# Tuning a minibinder against a Rhizobium TfoX/Sxy protein

The target is a TfoX/Sxy family DNA transformation protein from Rhizobium.

Target sequence: MPEPISALRNLGPKSEALLAEIGVNSVDDLRALGAVEAYAMLCFRFGKAISRNMLHAIAGALADRDWRQLTLEHKAELERMVEARLRRFESGPAVQD

Starting binder: MSERERRSERRLDRALARIRREAGGNEVVLRYVKLMHSHAEVIRDKEIRKRMFRSLKKYIKKDIKKAKKAGDKKAVRLLKRLLRLAEVQER

A model of the two together, with the target as the first chain:
């Protein structure tokens, strides 16, 4: 059986349920996306209600670290990457296709 | 990337753009448009992408049921189109 999301540190049944709603059901799925893309997809699915702690939790989980051990600089970099990713989907001329 | 893959991506992009224009501010429909576009753009492994689109279908179906109960016929029509697009992507 594929390894479930809840087997990762920082992530539990609540996180697993949220990630399932963007099509992520295993560690392999999450690893293929990475933390920035997975979090951006959660924001696309649920809107701005997704805590930035979730971004840090996913990043830590993929690095096998407690999310509280991520440095402030690393957390800030993750947040900048997410902001850039979210902006990409909002910028585009209406006639571009 | 092969020409077949480029055609498929262009077709999906056009279909999603059309649905986006028709959504009329419906947040549920717009969120699925963004989500499906992101899945198609970001996930390069075809088997992982198919699996993720397959998984997404059940949530679209749940939102179709919700839209039906709310009497929102336009949302039902648009969500059904999104479901069909997800079915194409899992092939």
């Amino acid at each position: 059986m594929p390894e479930p999301i809840s087997a990762l540190r920082n992530l539990g049944p609540k996180s697993e349920a949220l990630l399932a709603e963007i099509g992520v059901n295993s560690v392999d799925d999450l690893r293929a996306l990475g933390a920035v893309e997975a979090y951006a997809m959660l924001c696309f699915r649920f809107g701005k209600a997704i805590s930035r702690n979730m971004l840090h939790a996913i990043a830590g989980a993929l690095a096998d670290r407690d999310w509280r051990q991520l440095t402030l600089e690393h957390k800030a970099e993750l947040e900048r990457m997410v902001e850039a990713r979210l902006r990409r989907f909002e910028s585009g001329p209406a006639v571009q296709d | 990337m092969s020409e077949r893959e480029r055609r498929s991506e262009r077709r999906l992009d056009r279909a999603l753009a059309r649905i986006r224009r028709e959504a009329g501010g419906n947040e549920v429909v717009l969120r699925y448009v963004k989500l499906m576009h992101s899945h198609a753009e970001v996930i390069r492994d075809k088997e992982i992408r198919k699996r993720m689109f397959r998984s997404l279908k059940k949530y679209i179906k749940k939102d179709i049921k919700k839209a039906k109960k709310a009497g929102d016929k336009k949302a039902v029509r648009l969500l059904k189109r999104l479901l069909r697009l997800a079915e194409v992507q899992e092939r």

Every structure and binding outcome here comes from computation, and none has been measured.

## Helix 2 beside the target's Phe44 and Arg45

What happens when the starting binder, our initial template, takes the swaps R21I and K34S?

Prediction: Binding is essentially unchanged in silico, so the template stays. Binder position 21, on helix 1, has no consistent target partner as arginine or isoleucine. On helix 2, Ser34 meets the target's Phe44 as Lys34 did, suggesting that this contact needs neither length nor charge.

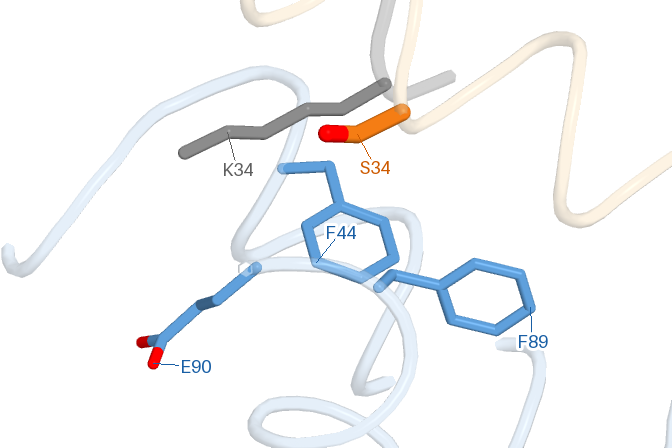
K34S near target Phe44, Phe89 and Glu90, with the old side chain gray, the new one orange and target residues blue. Dashes in these pictures mark polar contacts in a single prediction; the description keeps to bonds found in a majority of the models.

What does R31M do?

Prediction: Modelled binding is far stronger, and this variant becomes the template. The binder's Arg31 lay against target Phe44 and Arg45, while Met31 keeps only Arg45. Methionine is long but uncharged, so it probably preserves packing while removing repulsion between two arginines. Elsewhere, binder Ser38 gains a hydrogen bond to target Glu37, and binder Val42 and Ile43 add contacts with target Leu33 and Ala32, respectively.

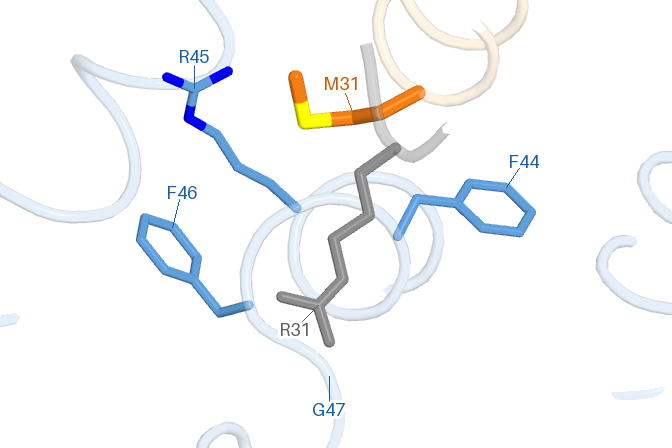
R31M beside target Phe44, Arg45, Phe46 and Gly47.

How do Y32H and Y59F fare together?

Prediction: The pair badly underperforms the template in silico and is dropped. The binder's Tyr32 hydrogen-bonded to target Arg45, and its Tyr59, on helix 3, rested on target Ala20 and Glu21. Both swaps remove a hydroxyl, but the variant cannot be placed reliably on the target, and this pair alone cannot show which matters.

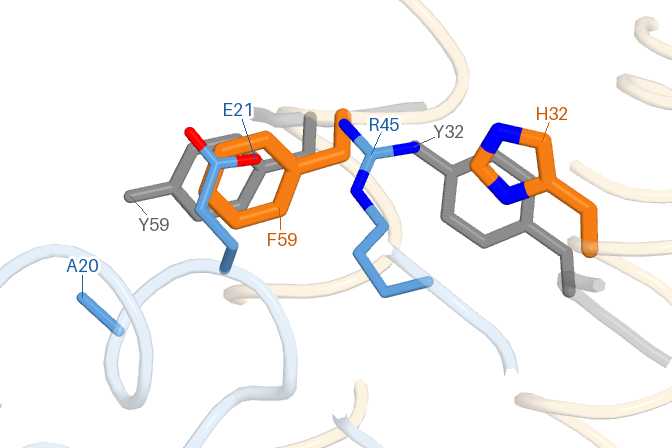
Y32H and Y59F with target Ala20, Glu21 and Arg45.

## The target's tail and the helix 3 face

What about D13K and R20F, both on helix 1?

Prediction: Computed affinity is higher, and both swaps join the template. Binder Lys13 grazes target Ala94 and Val95, where Asp13 had no lasting contact. Binder Phe20 trades arginine's hydrogen bond to the target's Glu90 backbone for broader packing along Ser91, Gly92 and Pro93 in the C-terminal tail. The binder's His37 also gains contacts with target Phe89 and the Ala94 backbone. Either swap, or both, could be responsible.

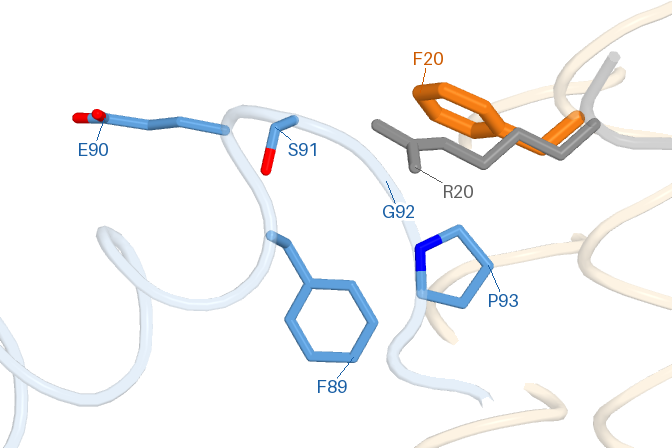
R20F alongside target residues Phe89 through Pro93.

How does helix 3 respond to R51Y with Y59R?

Prediction: These swaps are expected to impair binding severely, and neither is kept. Binder Arg51 formed a salt bridge with target Asp29, which tyrosine cannot reproduce, and Y59R removes the ring that lay on target Ala20 and Glu21. Either loss could matter, but the modelled complex is too uncertain to reveal the new contacts.

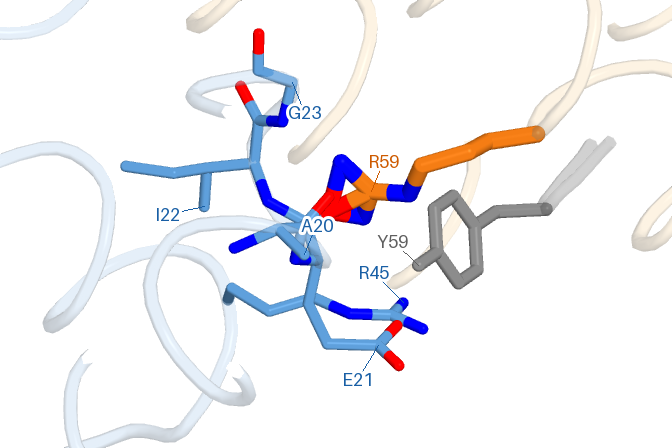
Y59R with target Ala20, Glu21, Ile22, Gly23 and Arg45.

What comes of H37F on helix 2?

Prediction: This variant outperforms the template in silico and replaces it. Like histidine, binder Phe37 sits against target Phe89 and Pro93, though it cannot hydrogen-bond to the Ala94 backbone. The bond from binder Ser38 to target Glu37 also disappears. A fully nonpolar ring plausibly suits its two hydrophobic neighbors well enough to outweigh those losses.

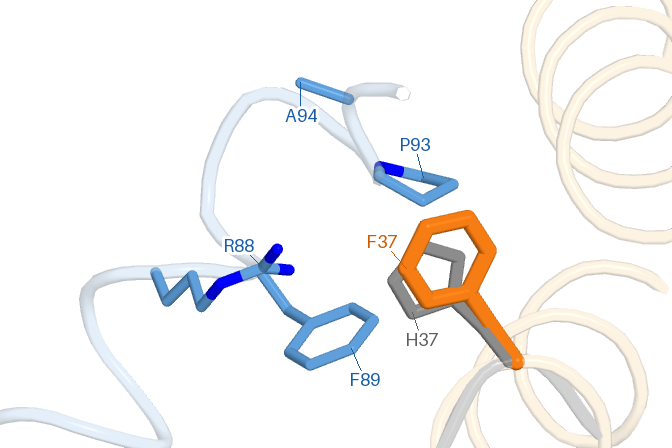
H37F among target Arg88, Phe89, Pro93 and Ala94.

Where do E9L and F20H take the design?

Prediction: Binding is stronger in the model, so both are carried forward. The contacts do not explain why. Binder position 9 makes no persistent contact before or after, and binder His20 keeps target Gly92 and Pro93 while losing Ser91.

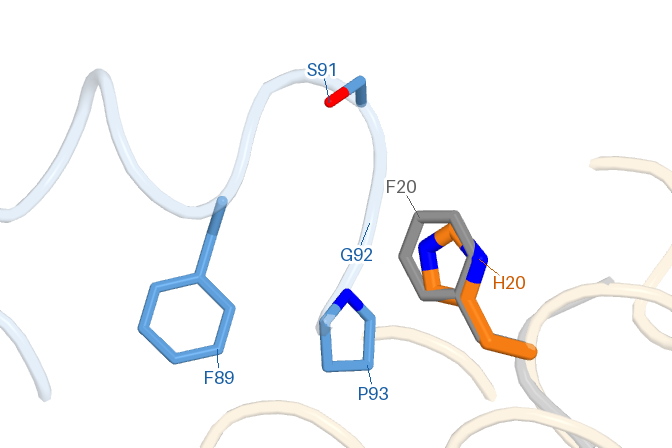
F20H near target Phe89, Ser91, Gly92 and Pro93.

## Around the target's Arg45 and Pro93

What does Y32H do alone?

Prediction: It is about level with the template by the score and is not adopted. Binder His32 only brushes target Arg45, which Tyr32 both leaned on and hydrogen-bonded to. That bond therefore looks dispensable. Suspicion for the earlier Y32H and Y59F result shifts toward Y59F or the combination, although the template has since changed.

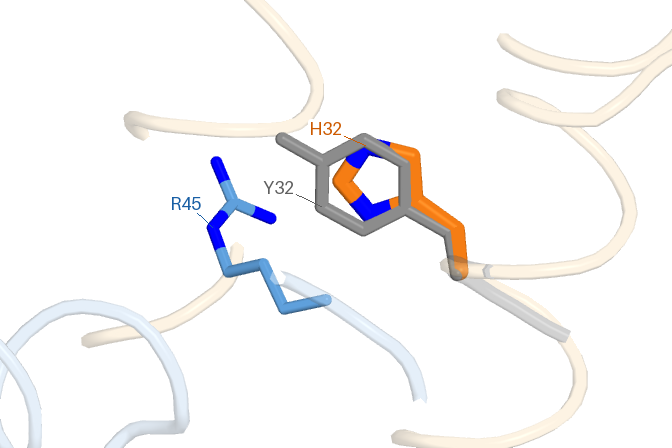
Y32H next to target Arg45.

What if H20F restores phenylalanine while Leu9 stays?

Prediction: Computed affinity hardly moves, and the template keeps His20. Binder Phe20 regains target Ser91 alongside Gly92 and Pro93, to no evident benefit. With the two rings apparently interchangeable, E9L is the likelier source of the earlier gain, perhaps because leucine stabilizes helix 1.

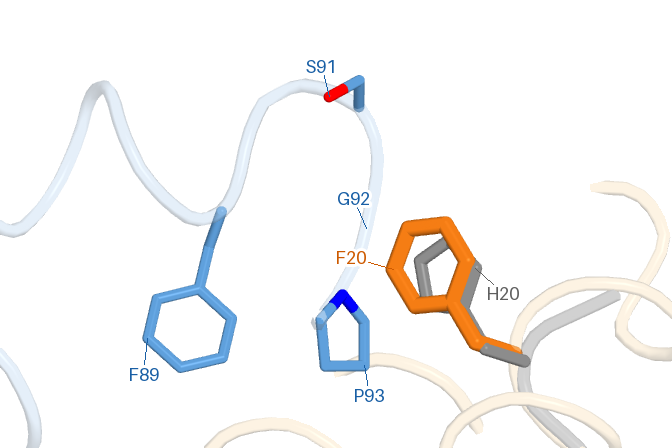
H20F with target Phe89, Ser91, Gly92 and Pro93.

How does Y32E combined with D63L compare?

Prediction: Expected binding is far weaker, and the template stands. The binder's Tyr32 engaged target Arg45 closely, while its Asp63 only skimmed that residue. Glutamate could in principle pair with arginine, but no dependable binding arrangement emerges. The cause might be the lost ring, the relocated negative charge or both.

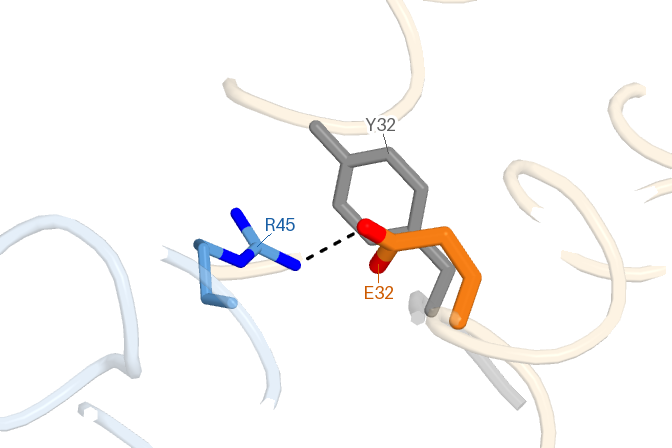
Y32E beside target Arg45.

## The patch at the target's Ile22 and Met41, and its surroundings

What is the effect of L35I?

Prediction: The variant performs much like the template in silico, so Leu35 stays. Binder Ile35 retains leucine's contacts with target Ile22, Met41 and Phe44 and adds Arg45. This hydrophobic patch seems to accept either aliphatic shape.

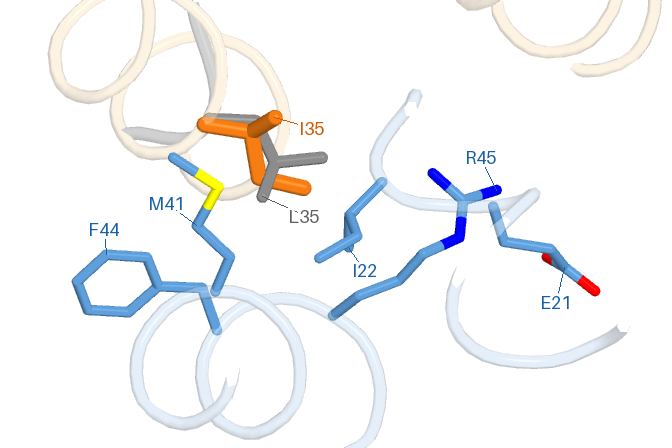
L35I among target Glu21, Ile22, Met41, Phe44 and Arg45.

And K13R, over on helix 1?

Prediction: Modelled binding is about the same, and Lys13 is retained. The binder's lysine rested on target Val95, whereas arginine makes only glancing contact with Val95 and Gln96. Both are long, flexible and positive, which may be why the swap matters little.

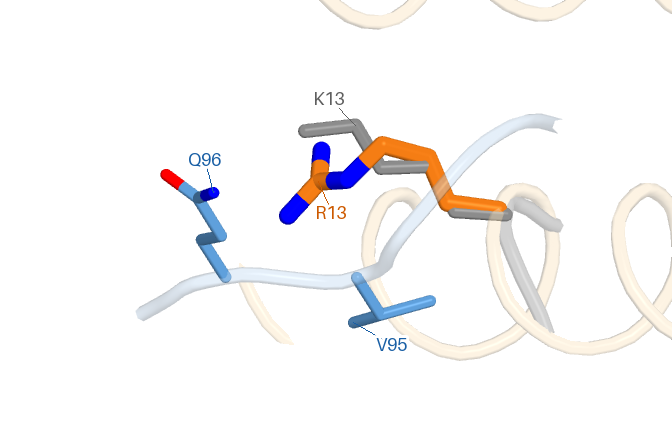
K13R near target Val95 and Gln96.

What happens with L35Y?

Prediction: The variant is far inferior by the score and is set aside. Binder Tyr35 still meets target Met41 and Phe44 but loses Ile22, and the whole binder shifts. Its Lys34 gains a salt bridge to target Glu90, while its Arg14, His20 and Met31 lose target Val95, Gly92 and Arg45, respectively. Tyrosine is probably too bulky or polar for a spot that fits leucine and isoleucine.

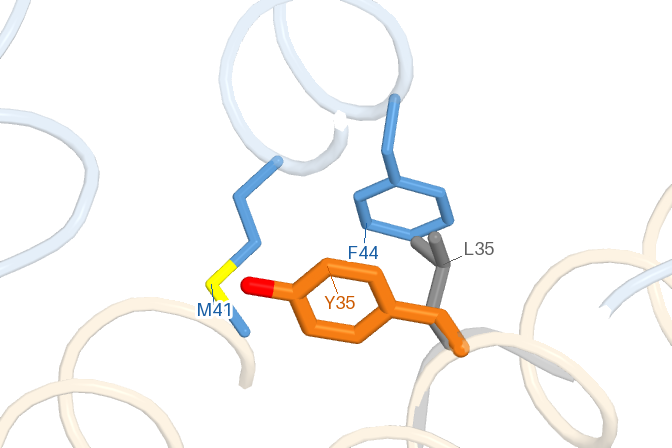
L35Y with target Met41 and Phe44, the old binder laid onto the new pose.

How does H39V play out, one turn along helix 2?

Prediction: The swap improves computed binding and enters the template. Binder His39 hydrogen-bonded to the target's Ile22 backbone and pressed against Met41, while Val39 only just reaches Met41. Meanwhile, binder Ser38 recovers its hydrogen bond to target Glu37. A smaller, nonpolar side chain may let the helix settle more comfortably, even with less contact of its own.

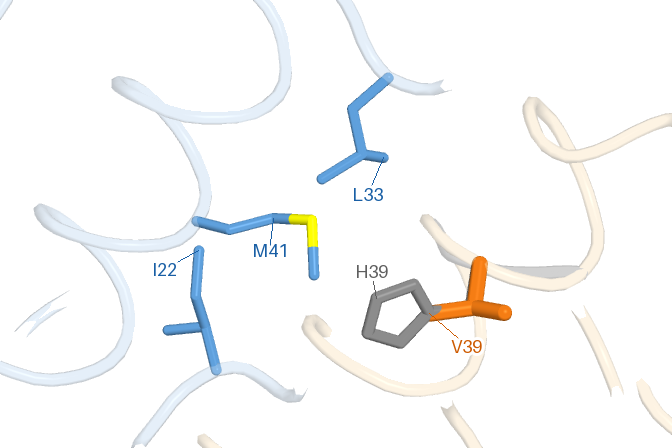
H39V near target Ile22, Leu33 and Met41.

## Helix 3 and the charged edges

What does L56Y bring?

Prediction: Expected affinity is similar, so the template keeps Leu56. That leucine touched target Ile22 and Gly23, whereas tyrosine keeps Ile22 and hydrogen-bonds to its backbone. Binder Tyr59 gains a bond to the target's Ala20 backbone, but binder Tyr32 and Ser55 lose theirs to target Arg45 and Asn25. The gains and losses appear to cancel.

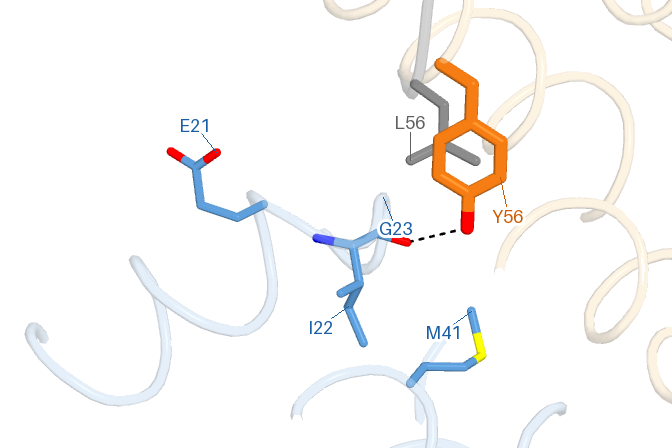
L56Y with target Glu21, Ile22, Gly23 and Met41.

What follows from E41W plus R51F?

Prediction: Modelled affinity is far lower, and neither swap is adopted. Binder Glu41 formed salt bridges with target Arg85 and Arg88, as binder Arg51 did with target Asp29. Neutral rings cannot replace that charge pairing. This is a plausible cause, though the variant's placement is unreliable and neither swap is tested alone.

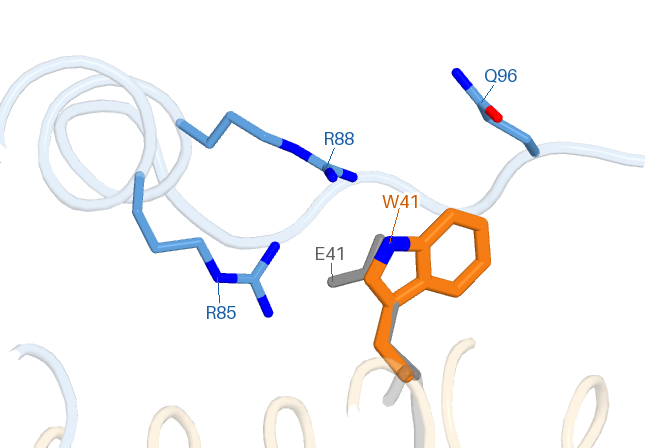
E41W with target Arg85, Arg88 and Gln96, the variant laid onto the template's pose.

## What this target wants from a binder

The best design carries E9L, D13K, R20H, R31M, H37F and H39V, and its predicted binding is far stronger than the starting binder's.

Final binder: MSERERRSLRRLKRALARIHREAGGNEVVLMYVKLMFSVAEVIRDKEIRKRMFRSLKKYIKKDIKKAKKAGDKKAVRLLKRLLRLAEVQER

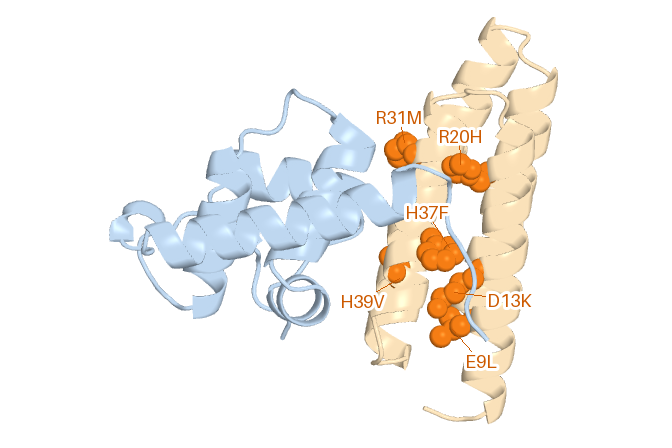
The whole final complex, with the target pale blue, the binder pale orange and side chains that differ from the start as orange spheres.

The predictions favor a largely nonpolar face on binder helix 2. That means uncharged Met31 against target Arg45, leucine or isoleucine at binder position 35 on target Ile22, Met41 and Phe44, and binder Phe37 against target Phe89 and Pro93. At binder position 39, compact valine is preferred to histidine despite the lost hydrogen bond.

Around that face, they favor keeping binder Glu41 paired with target Arg85 and Arg88, binder Arg51 with target Asp29, and binder Tyr59 on target Ala20 and Glu21, although this evidence comes only from double swaps. The binder has more freedom elsewhere: histidine or phenylalanine at 20, tyrosine or histidine at 32, and leucine or tyrosine at 56. Its Leu9 may help indirectly.

The predictions argue against arginine at binder position 31, tyrosine at 35, combining Y32E with D63L, and paired swaps that remove the salt bridges or Tyr59.